Student: The target is a bacterial phospholipase, or possibly one domain of it, with this sequence: MNSYKYGIYLPESYNPAADKDWPLILFLHGAGEKGNNLELLKRQGLPKYLSARKDFPFVVAYPQCPRQAHWHPSLLNEWLEEVLTKVKADKTRLYLTGISMGGYGTWHWAAANPEKFAAILPICGGGEVNKAARLVHMPVWAFHGAKDDIVPLSETTDMVTAVRALGGNPKLTVYPDLRHDSWTVTYNNPAIYDWLLQHKRNGNEHT

The binder is a nanobody, and it starts as: DVQLQASGGGSVQAGGSLRLSCVASQNILEKYMLGWYRQVPGSQRERVALIIGGKEEYAGSVEGRFTISRDNAKNSIYLQMNNLKPEDSAVYYCRAKSFRAYWGQGTQVTVSS

The two are predicted to dock like this:
Amino acid sequence: MNSYKYGIYLPESYNPAADKDWPLILFLHGAGEKGNNLELLKRQGLPKYLSARKDFPFVVAYPQCPRQAHWHPSLLNEWLEEVLTKVKADKTRLYLTGISMGGYGTWHWAAANPEKFAAILPICGGGEVNKAARLVHMPVWAFHGAKDDIVPLSETTDMVTAVRALGGNPKLTVYPDLRHDSWTVTYNNPAIYDWLLQHKRNGNEHT
Amino acid sequence: DVQLQASGGGSVQAGGSLRLSCVASQNILEKYMLGWYRQVPGSQRERVALIIGGKEEYAGSVEGRFTISRDNAKNSIYLQMNNLKPEDSAVYYCRAKSFRAYWGQGTQVTVSS
């Protein structure tokens, strides 16, 4: 049973009566947006980017983490089950992204449930290196600012290095002059959305 | 907490060899990413070699000359450094990471021309 409050972005052309399933992005916010007030979710990251857009070609769902919690895969799984009853999502094109605390959540949830996602975009986070083997078949594009003084760059590069060493092919973009806010530039780059759409989950493997 | 003790540094002429050792206080070697890093004063630490899941990777500047290894029974990580060059002079640090990173205290390697 879902315990998160959450927002949903629907493309302007979204029509629940049409015979069309949409790619779905799941977005995990940072520590600053924790709480029980959904308006906070539009202050940073993908929901902020979306507030001025009408032509974005994804359904986007974004839960709010309670103040005294962190992202946990089992709770996120229950939330996703509810989201999938409410929107016409293409279950082979579920994408996961998050910033800071949500970047950690992105790595952690995908490692716990790699079968759920077609690709992931973790931003300025990190993970448990001993779970990197779970991600060797996951399309990953990770992002980090080289001058990040909140989450060290090594938190991302350790995960990318581990996945690559174990046989994966993760992508990494390091912004040489950026600090902790590496997500604003990332979400403003149309190439990341084109890259997500190149990936589709066919039940047994990623494409 | 995990503690790492590095040793084996010293002075050697160019073309020589050294073997660094790093002993962990706990049995951590099977599931951790294990590595050797080096730092020259005024520069950032750079990764020299790593092991994870039985796979080894090396920085291009040391590939073919350095070999990382481990002995799980002794909770130890090693770096065999052959054909040493003056540019290999640095403080060498061992590292173990799963979620938290643990660092050795460093051991100085000095290669004279």
């Amino acid at each position: 049973m879902n315990s998160y409050k959450y927002g949903i972005y629907l493309p302007e052309s979204y029509n629940p009566a049409a015979d069309k399933d949409w790619p779905l992005i799941l977005f995990l916010h940072g520590a600053g947006e924790k709480g029980n007030n959904l308006e906070l979710l539009k202050r940073q990251g993908l929901p902020k980017y979306l507030s001025a857009r009408k032509d974005f070609p994804f359904v986007v769902a974004y839960p709010q983490c309670p103040r005294q919690a962190h992202w946990h895969p089992s709770l996120l799984n229950e939330w996703l089950e509810e989201v999938l009853t409410k929107v016409k999502a293409d279950k082979t094109r579920l994408y996961l992204t998050g910033i800071s605390m949500g970047g950690y959540g992105t790595w952690h949830w995908a490692a716990a449930n790699p079968e759920k996602f077609a690709a992931i975009l973790p931003i300025c986070g990190g993970g448990e290196v001993n779970k990197a083997a779970r991600l060797v078949h996951m399309p990953v594009w990770a992002f980090h600012g080289a001058k990040d003084d909140i989450v060290p760059l090594s938190e991302t590069t350790d995960m990318v290095t581990a996945v690559r060493a174990l046989g994966g092919n993760p992508k990494l973009t390091v912004y040489p002059d950026l600090r902790h806010d590496s997500w604003t530039v990332t979400y403003n780059n149309p190439a990341i959305y084109d890259w997500l759409l190149q990936h589709k989950r066919n039940g047994n493997e990623h494409t | 907490d995990v503690q790492l003790q590095a040793s084996g540094g010293g002075s050697v002429q160019a073309g020589g060899s050294l073997r660094l050792s790093c002993v962990a206080s706990q049995n951590i070697l099977e599931k951790y990413m294990l590595g050797w890093y080096r730092q020259v004063p005024g520069s950032q630490r750079e990764r020299v070699a790593l092991i994870i899941g039985g796979k080894e990777e090396y920085a291009g500047s040391v590939e073919g000359r350095f070999t990382i290894s481990r002995d799980n029974a002794k909770n130890s990580i090693y770096l065999q450094m052959n054909n040493l060059k003056p540019e290999d002079s640095a403080v060498y640090y061992c590292r173990a990471k799963s979620f938290r990173a643990y660092w050795g205290q460093g051991t100085q390697v000095t290669v004279s021309s």

Where does it sit?

Tutor: On a mostly helical surface. The target offers acidic E128, E155 and D158, nonpolar V129, A162, A165 and L166, polar N130 and T161, and basic R164. The nanobody meets them mainly through its three binding loops, CDR1, CDR2 and CDR3. All the structures and binding effects we discuss come from computation, not measurement.

Student: The first round makes the binder replacements M33E, E57Y and R95F. M33 in CDR1 rests against target D158 and A162. E57 in CDR2 pairs with target R164 and touches A165, while R95 in CDR3 pairs with D158. Should we consider this a downgrade?

Tutor: Yes, a large predicted downgrade, with no reliable placement on the target. Two salt bridges are removed and a negative charge is introduced near D158, any of which could hurt. The starting design remains the incumbent, the best so far, on which each round builds.

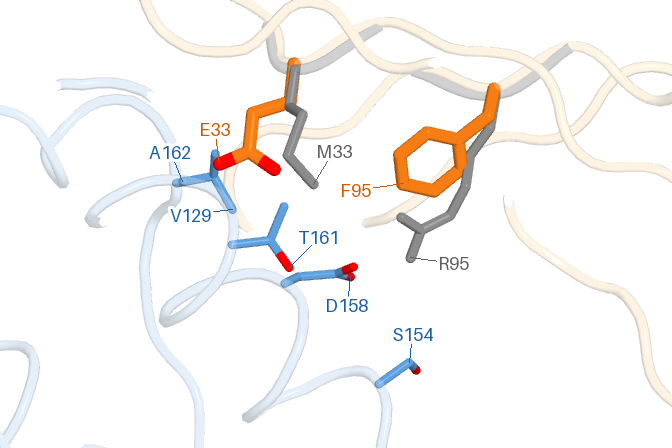
M33E and R95F laid onto the earlier pose near target D158, T161 and A162, with old side chains gray, new ones orange and target residues blue. Each close-up shows one of several predicted models, with close polar atoms joined by dashes; the text counts only contacts that most of the models share.

Student: In CDR2, L50 grazes target T161, and I52 lies against A162 and L166. What's the likely effect of L50V with I52T?

Tutor: Likely a large loss in binding, and no convincing pose emerges. Both side chains shrink, and threonine adds polarity, so they may cover that nonpolar patch poorly.

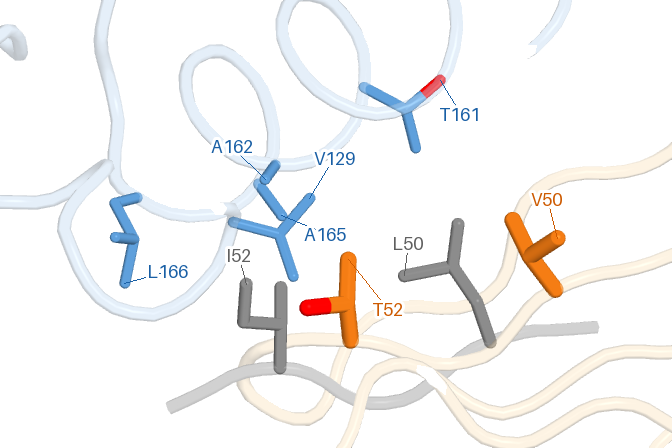
I52T and L50V near target T161, A162 and L166.

Student: L29 in CDR1 has no stable contact with the target. Does L29V leave affinity intact?

Tutor: Yes, predicted affinity is about the same. Valine makes no lasting contact either, which probably explains the tolerance. The incumbent keeps L29.

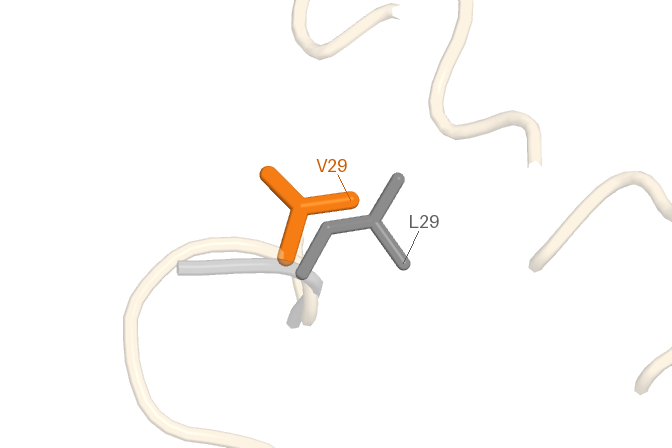
L29V, with no target residue close enough to draw.

Student: What verdict would you give I52N with K55R? In CDR2, I52 touches target A162 and L166, and K55 touches A165.

Tutor: Unfavourable; predicted binding falls sharply, without a dependable pose. Asparagine's polar amide seems a poor partner for alanine and leucine, though K55R may share the blame.

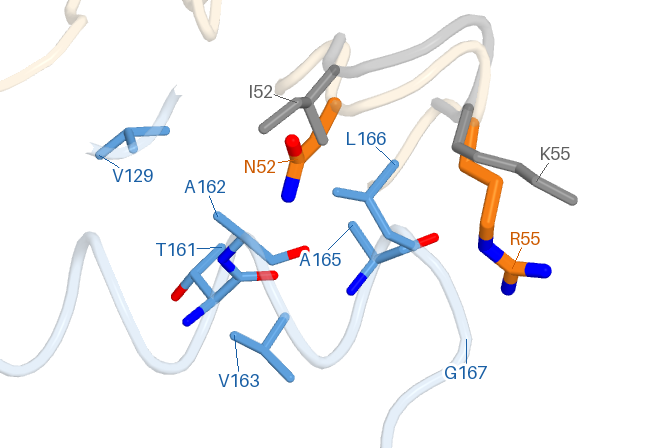
I52N and K55R laid onto the earlier pose near target A162, A165 and L166.

Student: Next, I52F changes that same isoleucine, alongside K97Q. K97 in CDR3 lies against target V129 and forms salt bridges with E155 and D158. Is this a downgrade from the incumbent?

Tutor: Yes, a severe one in the prediction, which cannot place the binder confidently. Glutamine lacks the charge to pair with those acids, and phenylalanine may fit badly where isoleucine sits.

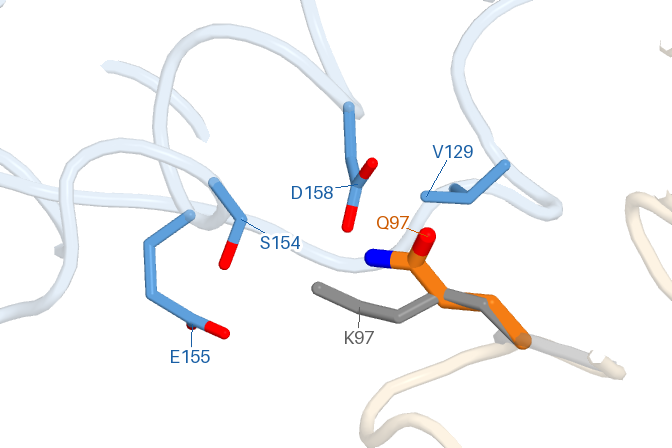
K97Q laid onto the earlier pose near target V129, E155 and D158.

Student: What should we expect from M33Y, I52F and K55Y? The old residues together cover target D158, A162, A165 and L166.

Tutor: Likely much weaker binding, with no settled pose. Three aromatic rings may be too bulky against this helix, where small alanines allow a close approach.

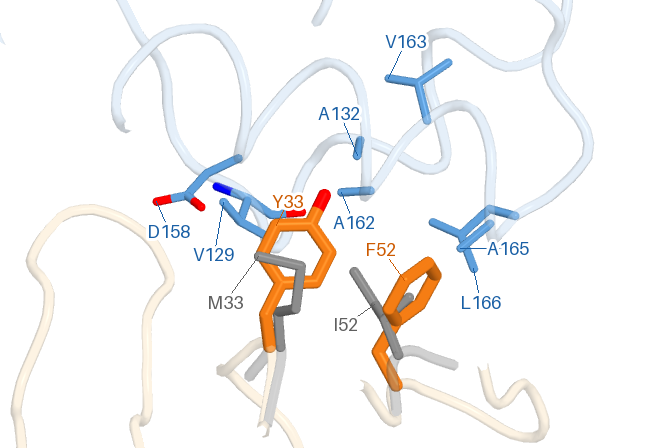
M33Y and I52F laid onto the earlier pose near target D158, A162 and L166.

Student: G53 in CDR2 only brushes target L166. Does G53Q leave affinity unchanged?

Tutor: No, predicted affinity actually increases. Glutamine lies against L166 and hydrogen-bonds to the backbone of target N130, while binder K55 also gains contact with L166. The added side chain probably fills space that glycine leaves empty. G53Q joins the incumbent.

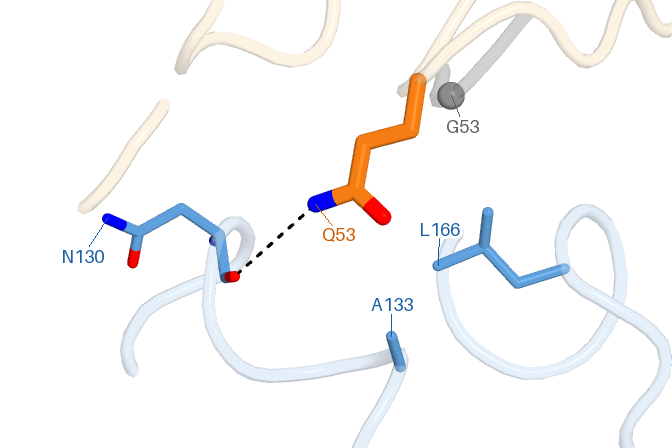
G53Q near target N130, A133 and L166.

Student: In CDR3, K97 touches target V129 and pairs with E155 and D158, while S98 shares a backbone hydrogen bond with V129. What's your verdict on K97R with S98L?

Tutor: Unfavourable; modelled binding goes down. R97 keeps lysine's contacts and adds a hydrogen bond to the backbone of target G127, and L98 touches N130. However, the backbone bond to V129 disappears, as does binder F99's contact with target Y104. Those losses may outweigh the gains, and the incumbent stands.

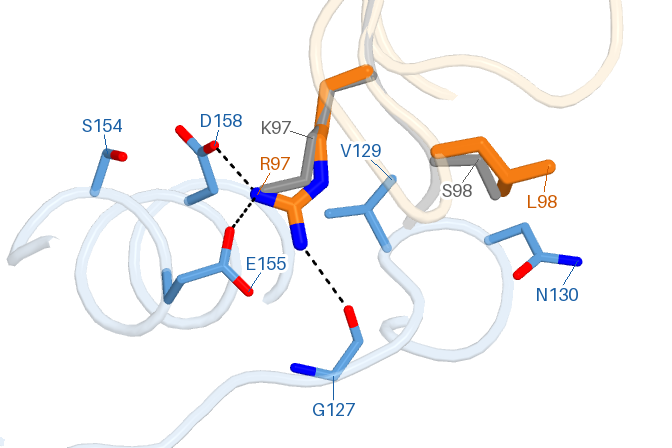
K97R and S98L near target G127, V129, N130, E155 and D158.

Student: Now come M33R, E57M and K97Y. M33 touches target D158 and A162, E57 now only skims T161, R164 and A165, and K97 bridges E155 and D158. Would this count as a downgrade?

Tutor: Yes, a large computed downgrade, leaving the pose uncertain. Tyrosine cannot form lysine's salt bridges, and an arginine at 33 apparently cannot compensate in this combination.

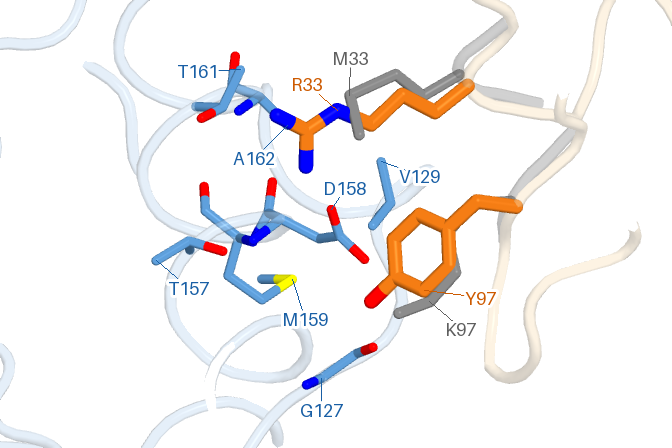
K97Y and M33R laid onto the earlier pose near target V129, D158 and A162.

Student: What's the likely effect of R95H with S98Y? R95 pairs with target D158, and S98 bonds to the backbone of V129.

Tutor: Likely a steep loss in binding, with no trustworthy pose. Histidine is shorter and mostly neutral, so it probably gives up the salt bridge, and tyrosine may crowd the loop.

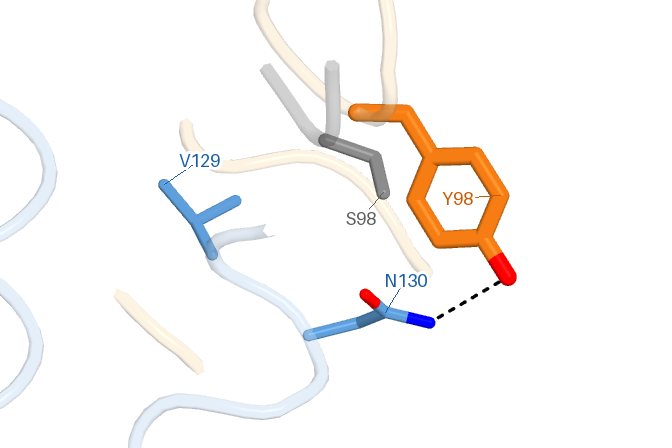
S98Y near target V129 and N130.

Student: G54 in CDR2 makes no consistent target contact. Is affinity preserved with G54D?

Tutor: Yes, it is expected to be roughly intact. The aspartate also stays clear of the target, and a lost contact between binder framework residue R47 and target T161 seems to cost little. The incumbent is unchanged.

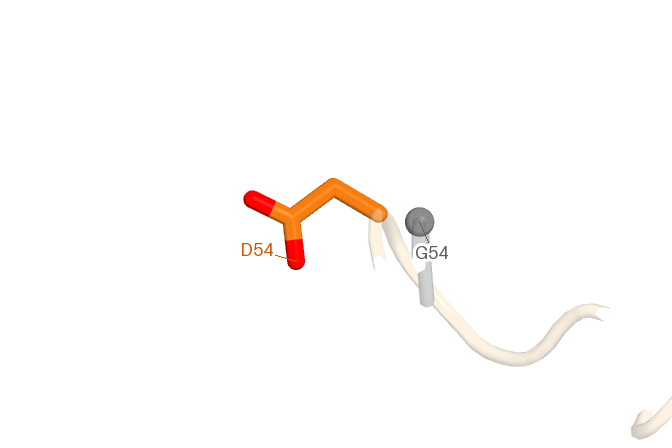
G54D, with no target residue near enough to show.

Student: How would you judge L50R, R95S and F99M? L50 grazes target T161 and A165, R95 pairs with D158, and F99 in CDR3 rests on Y104 and E128.

Tutor: Unfavourable; predicted binding drops greatly, and no clear pose remains. Losing the salt bridge, losing the ring or putting a long charged side chain at 50 could each contribute.

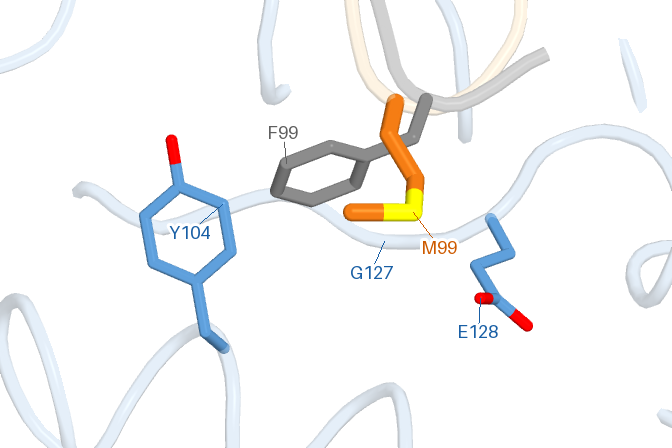
F99M laid onto the earlier pose near target Y104, G127 and E128.

Student: Consider K31T, Q53F and K97T. K31 in CDR1 brushes target N130, Q53 contacts N130 and L166, and K97 engages V129, E155 and D158. Is the variant a downgrade?

Tutor: Yes, a predicted downgrade, and the binder sits differently. Neither threonine holds a contact, while F53 lies among target H70, W71, M101, Y104, G105 and H108. Losing lysine's charge may release the original site as the new ring finds an aromatic patch.

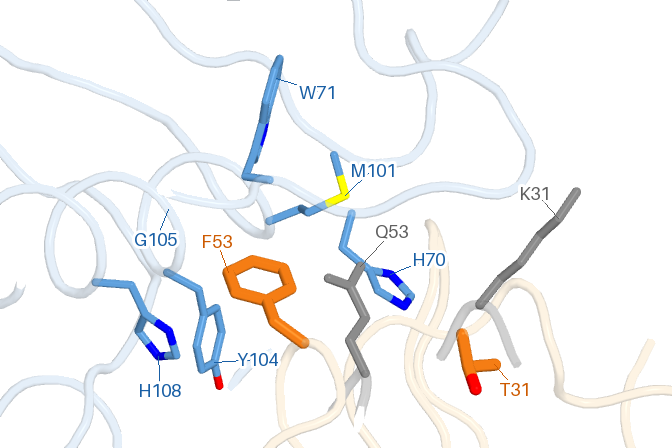
Q53F and K31T, with the old binder laid onto the new pose, near target H70, W71, Y104 and H108.

Student: L50 and E57 lightly touch the target around T161 and A165, and F99 rests on Y104 and E128. What are L50Q, E57S and F99K likely to do?

Tutor: Likely weaken binding greatly; the binder has no reliable placement. Lysine might seem suited to E128, but it lacks phenylalanine's flat packing surface. The two CDR2 replacements could also be responsible.

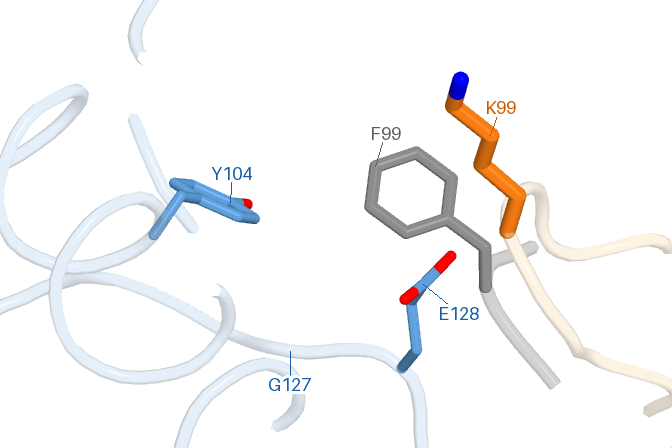
F99K near target Y104, G127 and E128.

Student: Does affinity hold with R95L and F99T, which replace a partner of target D158 and the ring against Y104 and E128?

Tutor: No, predicted affinity drops steeply, without a credible pose. Leucine cannot pair with an acid, and threonine probably covers too little of the surface under the ring.

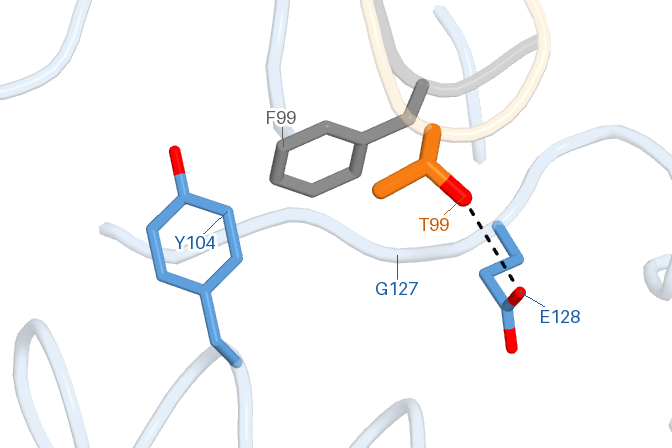
F99T near target Y104, G127 and E128.

Student: What's the verdict on I52T, R95K and F99W? I52 covers target A162 and L166, R95 pairs with D158, and F99 meets Y104 and E128.

Tutor: Unfavourable; computed binding is far weaker and the pose unresolved. Keeping a charge at 95 and a ring at 99 is not enough here. But I52T also appears in an earlier large loss, so we cannot single out lysine or tryptophan.

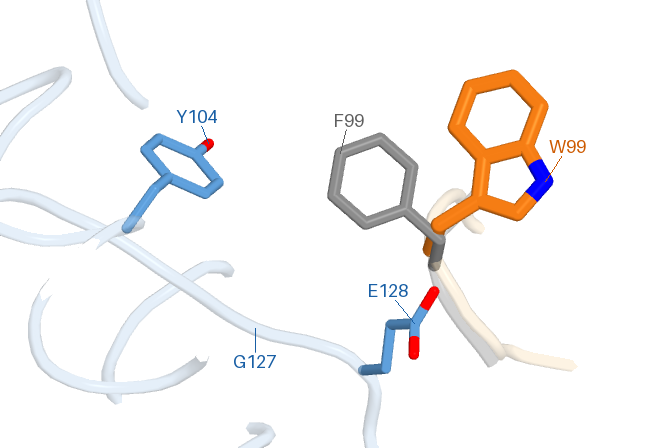
F99W laid onto the earlier pose near target Y104, G127 and E128.

Student: Take Y32G, G54D and K97R. Y32 in CDR1 and G54 lack stable target contacts, while K97 engages V129, E155 and D158. Should this be considered a downgrade?

Tutor: No, a predicted upgrade, and all three enter the incumbent. R97 preserves the packing and both salt bridges, while G32 and D54 stay off the target. Binder M33 gains contact with target T161 as R47 loses it, and K55 leaves target A165. These contacts do not clearly explain the gain; glycine at 32 might let CDR1 settle differently.

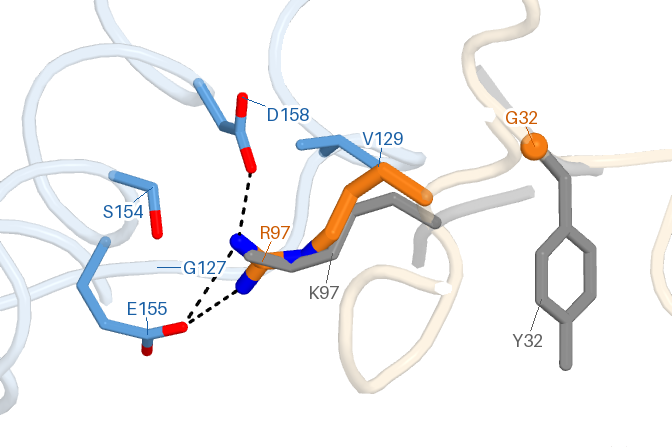
K97R and Y32G, with target V129, E155 and D158.

Student: L29 still has no lasting target contact, and S98 now only grazes target V129. What's the likely effect of L29V with S98L?

Tutor: Likely a gain in binding, and both are kept. L98 rests against target N130, binder K55 regains target A165, and V29 makes no stable contact. Leucine at 98 may cost less than before because serine's backbone bond is already gone. L29V alone is neutral earlier, but a contribution here cannot be excluded.

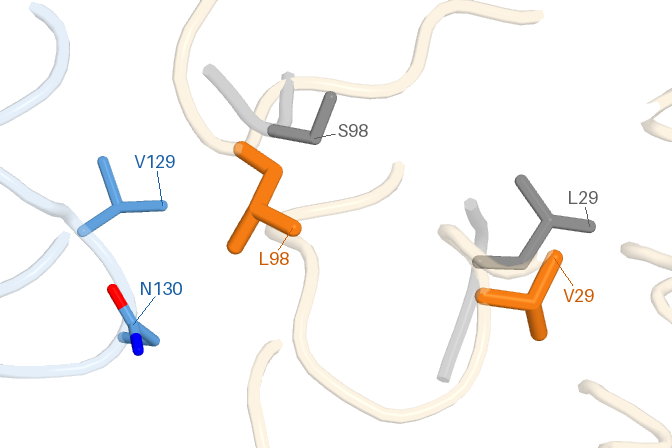
S98L and L29V, with target V129 and N130.

Student: Which design comes out best overall?

Tutor: The one carrying L29V, Y32G, G53Q, G54D, K97R and S98L. It has a confidently modelled interface and is predicted to bind far better than the start. Its sequence is: DVQLQASGGGSVQAGGSLRLSCVASQNIVEKGMLGWYRQVPGSQRERVALIIQDKEEYAGSVEGRFTISRDNAKNSIYLQMNNLKPEDSAVYYCRARLFRAYWGQGTQVTVSS

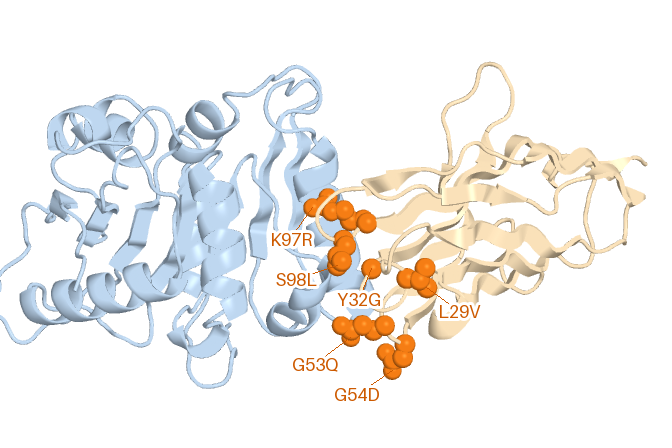
The whole final complex, with the target pale blue, the binder pale orange and side chains that differ from the start as orange spheres.

Student: So what does this target want from a binder?

Tutor: The predictions favour long, positive side chains facing its acids: arginine at binder position 95 for target D158, and lysine or arginine at 97 for E155 and D158. In the best design, R97 also bonds to the backbone of target G127, and binder E57 pairs with target R164.

Around these charges, they favour close packing. Nonpolar M33 and I52 on the binder cover target T161, A162 and L166, with K55 against A165 and L166. Glutamine at 53 is the only replacement that improves predicted binding by itself; its contact with L166 persists, although its hydrogen bond does not. Binder F99 lays a ring against target E128, while leucine at 98 appears to help only in a suitable background.

They argue against removing the charge at 95 or 97, making 52 polar or aromatic, putting charge or bulk at 33, and giving up F99. Those warnings all come from combined replacements, so the cost of each alone remains uncertain.